Side-chain substitutions in a nanobody against a Rhodobacterales ATP-binding protein

The target was an ATP-binding protein from Rhodobacterales: MSKGCYSIHLTQPEDFLSVRGALAGIRDDFLHQGHSAEQFLKIEMVLAEALNNIAEHGGPGVHNSPITIKWQYEQGLFSATLKDNGRPFPTAVIPDRGSPRPDVDDKDLPEGGFGWHIISQLCDSVRYQRSAGQNKLAIGLRA

The starting nanobody, numbered sequentially along its chain, was: QVQLQESGGGLVQAGGSLRLSCAASGNTFSIYWIGWYRQAPGKEREFVAAIGRGGLTLYADSVKGRFTISRDNAKNTVYLQMNSLKPEDTAVYYCASSTGRYWGQGTQVTVSS

Computed backbone of the complex, before any changes:
């Protein structure tokens, strides 16, 4: 089993450099644990979407505490848990375990875009929890 | 910041084809997913297709097999090839980043019977 944990401190709104830096770090760690860049392609695209949504739409709270990512990879199954202290995700747009929500993909498009639809389509599992001022997003996908 | 500009819309007969283009400029390396929405008069915007930086593609069920999204990274341009067009495809088509932060101004596609 391969695994890692990252903390991302966003320093400004839409902090693309911090997100790209974290993805590069995760990629390098993934490769050093004996895996290929080809295996990481889908993983990167999903993580980038999740992190960029948090960074762009998480509001002021997303800058007060780090975003944390814990990931693991074993026998083609990648899983990760992302935690942040931004505002709650719009629950109408968050998929639940492999089932996209039909009502969600058209009503809040400017704020949510189609990113949660991407995550729901590329992941085999998606779970979202909000408690004690924290978002927790758990994803699983084959790569 | 990123700017998105659509082109290629127009009037076409049912069964015909159009190719839409979305040219991106600015800090485009920050965009991992870009795609297309459409909005018909009196209806909500709906997702059409998206393409990721690595070439992964997604399509709405209503356009699968008829529409093809592609990306030319050297030109920072995304294309939507629309074949076998139906009157139901009539809409304003918007290019957008997947997070909803950046949007084009839209291009009209009208499919006549």
């Amino acid at each position: 089993m391969s695994k890692g944990c990252y903390s991302i401190h966003l320093t400004q709104p839409e902090d693309f450099l911090s997100v790209r830096g974290a993805l590069a770090g995760i990629r390098d760690d993934f490769l050093h644990q004996g895996h290929s860049a080809e295996q990481f392609l889908k993983i990167e695209m999903v993580l980038a979407e999740a992190l960029n949504n948090i960074a762009e739409h998480g509001g002021p709270g997303v800058h007060n505490s780090p975003i944390t990512i814990k990931w693991q990879y074993e026998q083609g199954l990648f899983s990760a848990t992302l935690k942040d202290n931004g505002r709650p995700f719009p629950t109408a747009v968050i998929p639940d375990r492999g089932s996209p929500r039909p009502d969600v993909d058209d009503k809040d498009l400017p704020e949510g875009g189609f990113g949660w639809h991407i995550i729901s389509q590329l992941c085999d599992s998606v779970r979202y929890q909000r408690s004690a001022g924290q978002n927790k997003l758990a994803i699983g996908l084959r790569a | 910041q990123v700017q998105l500009q659509e082109s290629g819309g127009g009037l076409v007969q049912a069964g015909g084809s159009l190719r839409l283009s979305c040219a991106a400029s600015g800090n485009t390396f920050s965009i991992y997913w870009i795609g297309w929405y459409r909005q018909a008069p009196g209806k909500e915007r709906e997702f059409v297709a998206a393409i990721g930086r690595g070439g992964l593609t997604l399509y709405a069920d209503s356009v699968k097999g008829r529409f093809t999204i592609s990306r030319d990274n050297a030109k920072n341009t995304v294309y939507l090839q629309m074949n076998s067009l139906k009157p139901e495809d009539t809409a304003v088509y918007y290019c957008a980043s997947s997070t909803g932060r950046y949007w084009g101004q839209g291009t009209q596609v009208t499919v006549s019977s």

All structures and binding effects described here were computed, and none was measured.

The first candidate combined R53E and L58K in CDR2 with Y102R in CDR3, and scored below the starting design. Binder Glu53 turned a like-charge encounter with target Arg20 into a salt bridge. However, Lys58 lost leucine's contact with target Ile118, Arg102 found no steady partner, and the pose shifted. The start remained the working design.

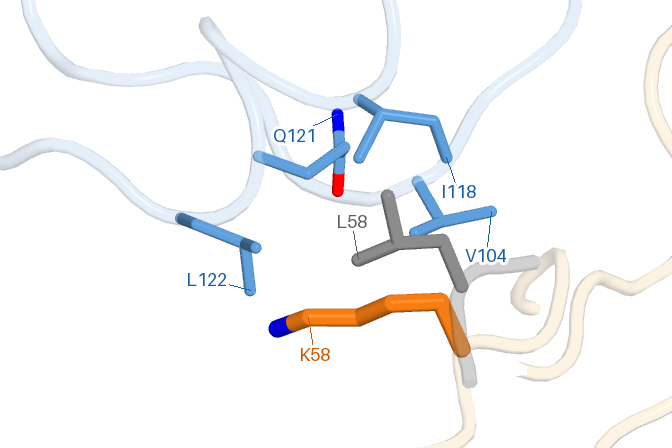
L58K near target Ile118, Gln121 and Leu122, with the old side chain in gray, the new one in orange and target residues in blue. Each close-up shows one of several predicted models, with close polar atoms joined by dashes; some don't hold up in repeat predictions, and the text doesn't count them.

W33F in CDR1, with A50V and G54L in CDR2, ranked far lower. Phe33 lacked tryptophan's hydrogen bond to the target's Met45 backbone and its contact with Leu122. Val50 touched target Ile118 instead of Phe114, and Leu54 met target Leu41. No single substitution could be blamed.

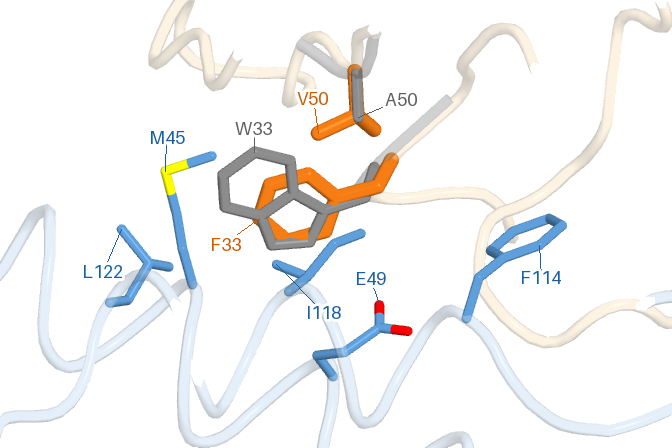
W33F and A50V with target Met45, Glu49, Phe114, Ile118 and Leu122.

Y32H in CDR1 was predicted to be harmful. Tyrosine had rested against target Leu23, Glu44, Met45 and Ala48, whereas histidine kept only the last two. A smaller, polar ring probably suited this largely nonpolar helical patch less well.

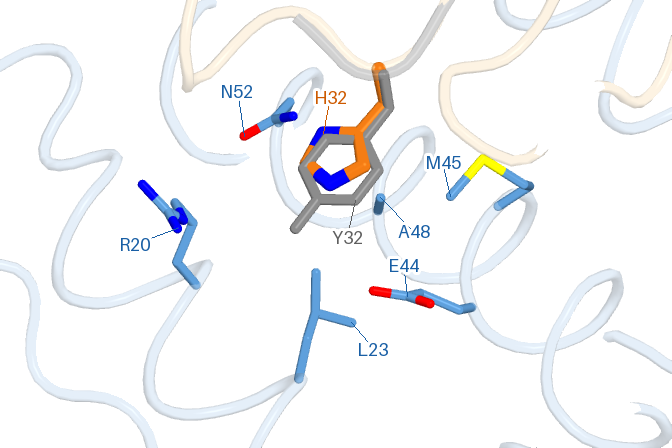
Y32H with target Leu23, Glu44, Met45 and Ala48.

With F29Y and W33Y in CDR1, predicted affinity was much lower. Tyr29 added target Leu17 to its Arg20 contact. Tyr33 hydrogen-bonded to target Glu49 but gave up the Met45 backbone bond and Leu122. The pose moved, and binder Arg53 and Leu56 both left target Met45.

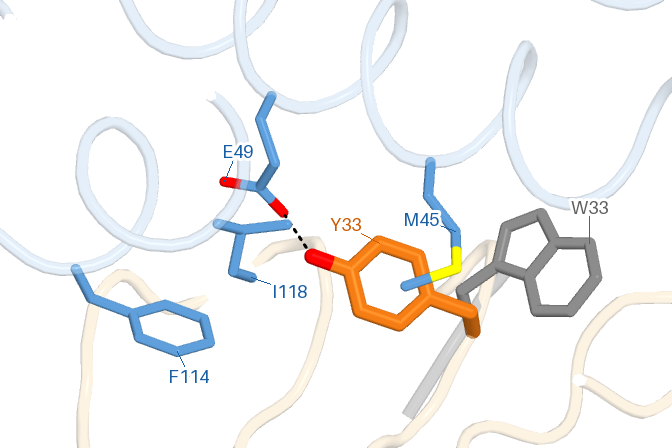
W33Y with target Met45, Glu49, Phe114 and Ile118, the old binder overlaid on the new pose.

Y32F, L56I and S98A, one in each CDR, together scored below the working design. Phe32 kept tyrosine's partners, and Ile56 exchanged target Met45 for Leu41. Ala98 preserved the backbone bonds to target Phe114 and Gly115 but had no hydroxyl to offer Glu49, a possible cost.

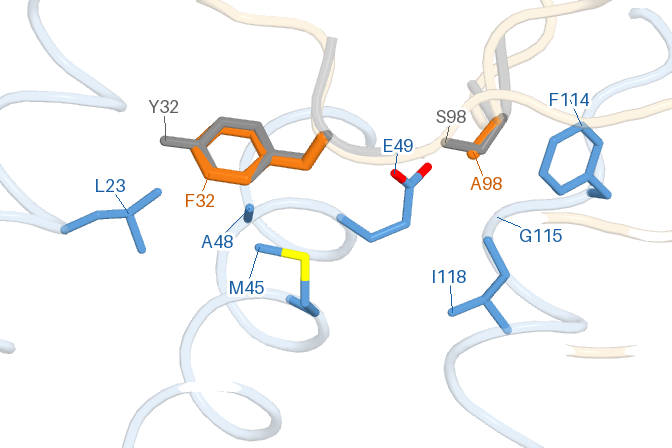
Y32F and S98A with target Met45, Ala48, Glu49, Phe114 and Gly115.

Y32F alone was predicted to be deleterious. Without its hydroxyl, the ring lost target Glu44 and gained Arg20, keeping Leu23, Met45 and Ala48. This modest exchange did not clearly explain the result.

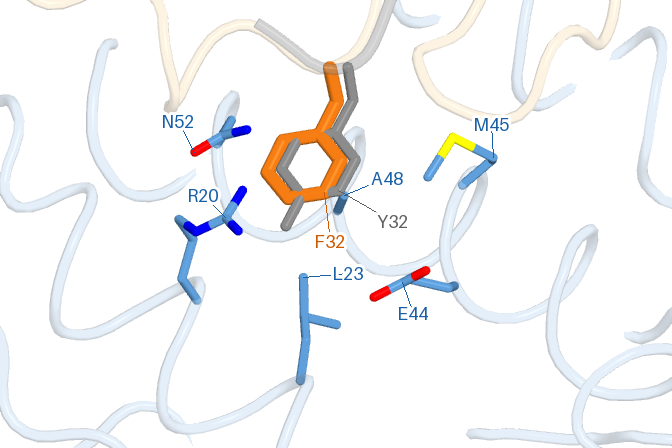
Y32F with target Arg20, Leu23, Glu44, Met45 and Ala48.

A candidate carrying F29E, Y32F and T99K ranked lower. Glu29 formed a salt bridge with target Arg20, while Phe32 lost target Met45 in a shifted pose. In CDR3, Thr99 had nestled against target Asn52 and Asn53 and hydrogen-bonded to Glu56. The long lysine only grazed the target, a loss that may have outweighed the new charge pair.

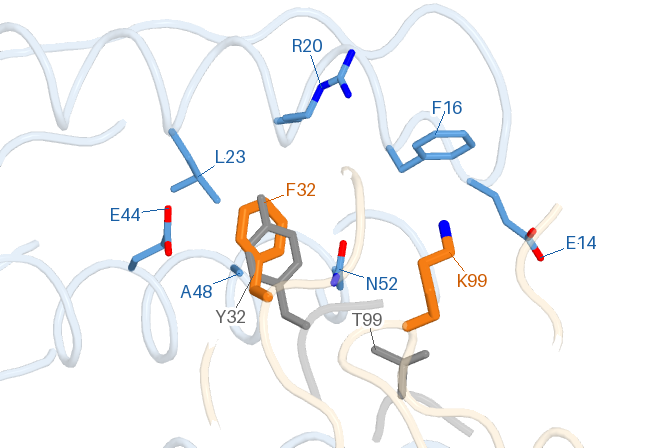
Y32F and T99K with target Glu14, Phe16, Arg20, Leu23 and Asn52.

S98L scored far below the working design. Leucine lay against target Glu49, Phe114 and Ile118, but serine's hydrogen bond to Glu49 disappeared, as did the backbone bonds to Phe114 and Gly115. Leucine may have been too long to sit comfortably beside this target loop.

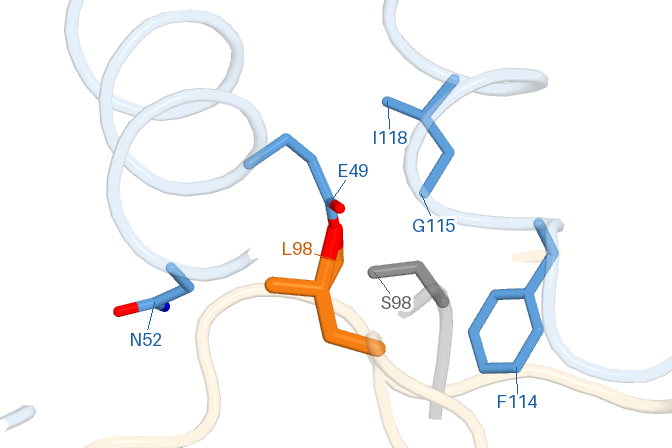
S98L with target Glu49, Phe114, Gly115 and Ile118.

A96L, at the base of CDR3, was predicted to be neutral and was not kept. Leucine pressed against target Phe114, which alanine had scarcely reached. The pose shifted, though, and binder Trp33 lost its bond to the target's Met45 backbone, so gains and losses perhaps cancelled.

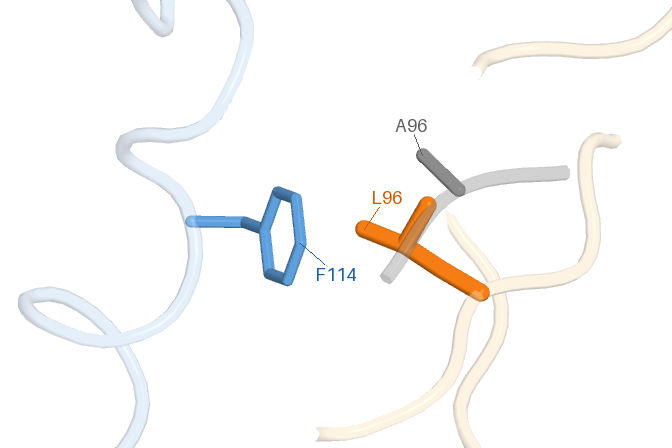
A96L beside target Phe114.

L56F was predicted to be harmless but brought no gain, and the working design stood. Phenylalanine met target Lys42 and Met45 just as leucine had, suggesting that this CDR2 site tolerated nonpolar groups of different shapes.

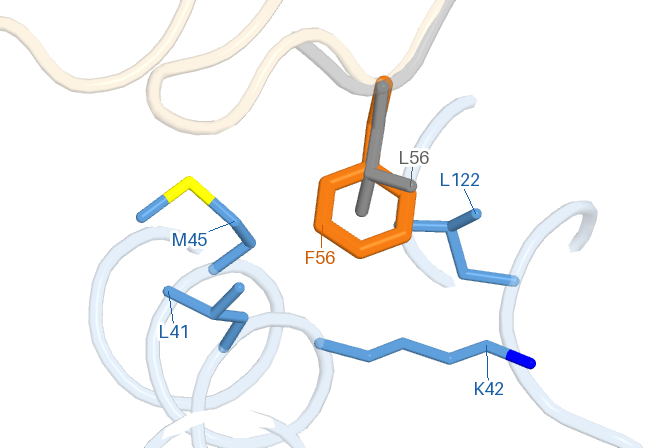
L56F with target Leu41, Lys42, Met45 and Leu122.

G35S, at the end of CDR1, gave a much lower predicted affinity. Glycine had only brushed target Phe114, and serine made no lasting contact. The pose changed, and binder Ser30 and Tyr32 lost packing partners. Glycine probably mattered by leaving room or permitting a particular backbone shape.

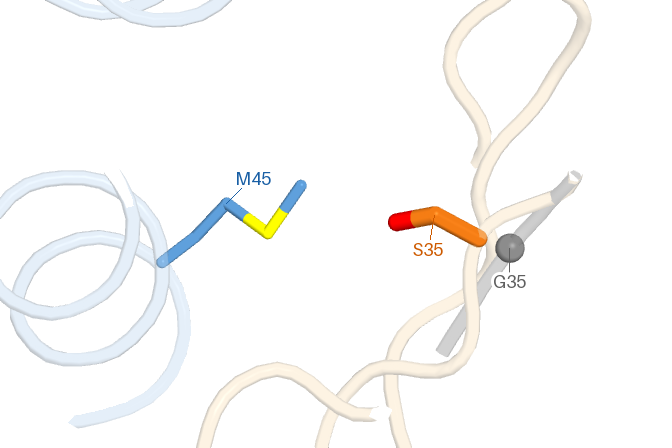
G35S with target Met45, the old binder overlaid on the new pose.

S30I, L56I and A96V together scored above the start and became the working design. Ile30 brought a nonpolar side chain to target Phe16, where serine had been. Ile56 kept target Lys42 but not Met45, and Val96 reached target Phe114, as binder Trp33 now did too. Better hydrophobic packing plausibly outweighed the hydrogen bonds lost at binder positions 98 and 99, though no one substitution could be credited.

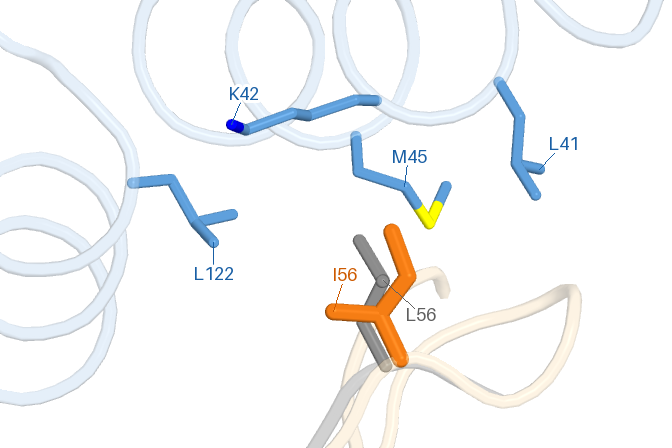
L56I with target Leu41, Lys42, Met45 and Leu122.

On this background, Y32F, L58M and S97E were predicted to be strongly deleterious. Phe32 traded target Met45 for Arg20, while Met58 added target Leu122 to leucine's contacts. Glu97 in CDR3, like serine, hardly met target Phe114, so its charge had no partner. Binder Thr99 and Gly100 lost hydrogen bonds to target Asn52 and Glu56, respectively.

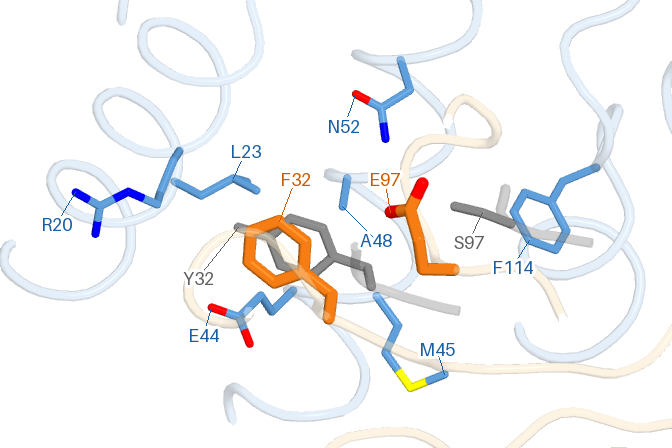
Y32F and S97E with target Arg20, Leu23, Glu44, Met45 and Phe114.

S98V was predicted to be beneficial and was carried forward. Serine had bonded to target Glu49 and touched Phe114, whereas valine lay against target Phe16 and Asn52. The backbone of binder Thr99 took over bonding to Glu49. The short, branched side chain apparently found a niche that leucine had not, although leucine was tried on an earlier background.

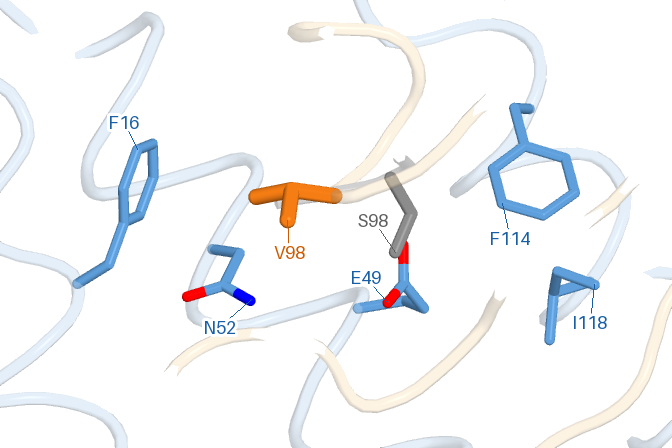
S98V with target Phe16, Glu49, Asn52 and Phe114.

Predicted affinity was far lower with L58V, T99S and G100N. The shorter Val58 lost target Ile118, and Asn100 made no stable contact where glycine had skimmed the target loop. Thr99 had packed against target Glu49, Asn52 and Asn53 and bonded to Glu49, Glu56 and the backbone from Gly112 to Gly115. Ser99 made just a hydrogen bond to Asn52, so the loss of that network was a likely contributor.

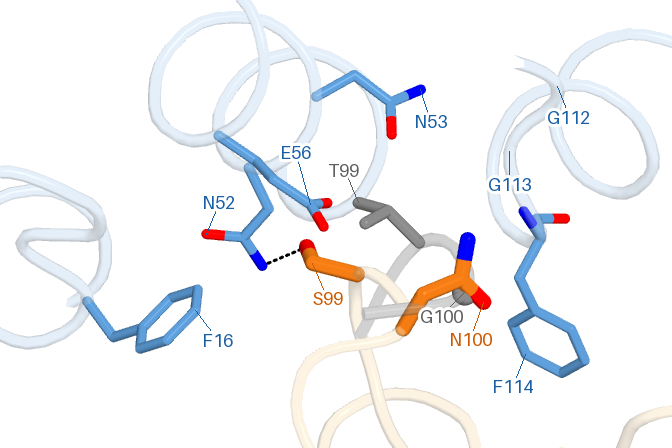
T99S and G100N with target Asn52, Asn53, Glu56, Gly113 and Phe114.

The pair Y32I and W33S ranked higher and joined the working design. Ile32 retained target Glu44, Met45 and Ala48, exchanging Leu23 for Arg20. Ser33 surrendered all of tryptophan's contacts except target Phe114, while binder Arg53 left target Met45 and formed a salt bridge with Glu44. Removing two bulky rings may have let the loops settle better, but neither substitution was tested alone.

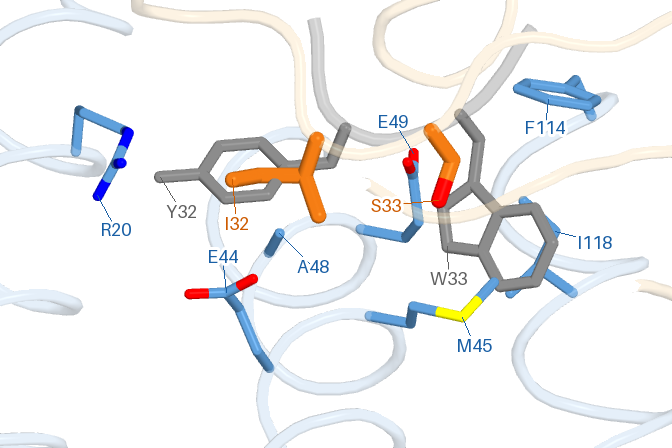
Y32I and W33S with target Arg20, Glu44, Met45, Ala48 and Phe114.

I30Y was predicted to be very harmful and was dropped. Tyrosine touched target Phe16 and Leu17, as isoleucine had, but the pose shifted. Binder Ile32 lost target Met45 and Ala48, and binder Ser33 lost target Phe114. The larger ring seemed to fit only at its neighbors' expense.

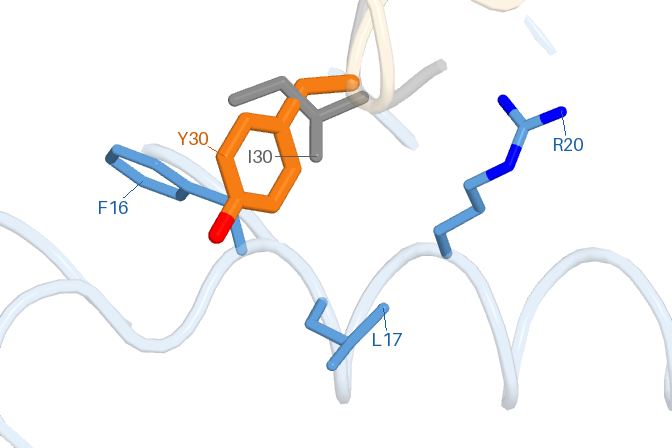
I30Y with target Phe16, Leu17 and Arg20.

The best design carried S30I, Y32I, W33S, L56I, A96V and S98V, and ranked far higher than the start, with a confidently predicted interface: QVQLQESGGGLVQAGGSLRLSCAASGNTFIIISIGWYRQAPGKEREFVAAIGRGGITLYADSVKGRFTISRDNAKNTVYLQMNSLKPEDTAVYYCVSVTGRYWGQGTQVTVSS

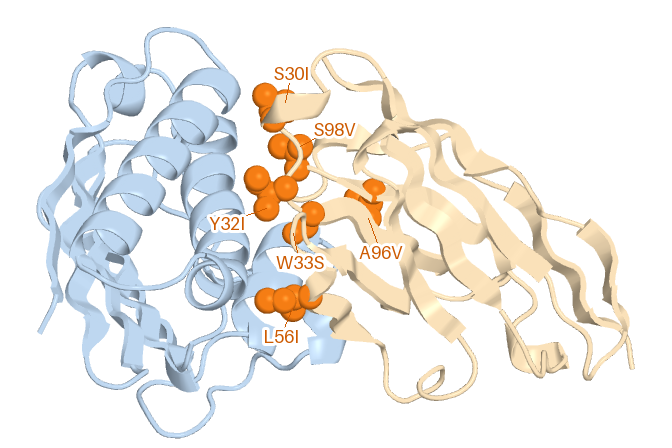
The final complex, with the target in pale blue, the binder in pale orange and the substituted side chains as orange spheres.

For this target, the predictions favored compact nonpolar side chains over its hydrophobic patches. Binder Phe29, Ile30 and Val98 covered target Phe16 and Leu17. Binder Ile32 and Ile56 flanked target Met45, with isoleucine at 32 favored in the company of Ser33. Binder Ser33, Tyr37, Ala50 and Val96 surrounded target Phe114, and binder Leu58 lay along target Ile118, Gln121 and Leu122. The favored polar anchors were binder Thr99, bonded to target Glu49, Glu56 and the Phe114 and Gly115 backbone, and binder Arg53 and Arg101, paired with target Glu44 and Glu14, respectively.

The predictions disfavored tyrosine at binder position 30, histidine or phenylalanine at 32, serine in place of Gly35, and leucine at 98. Candidates that replaced Thr99 or Leu58, or added a glutamate facing target Arg20, also ranked lower, although each carried other substitutions. Extra bulk at 56 or 96 alone brought no predicted gain.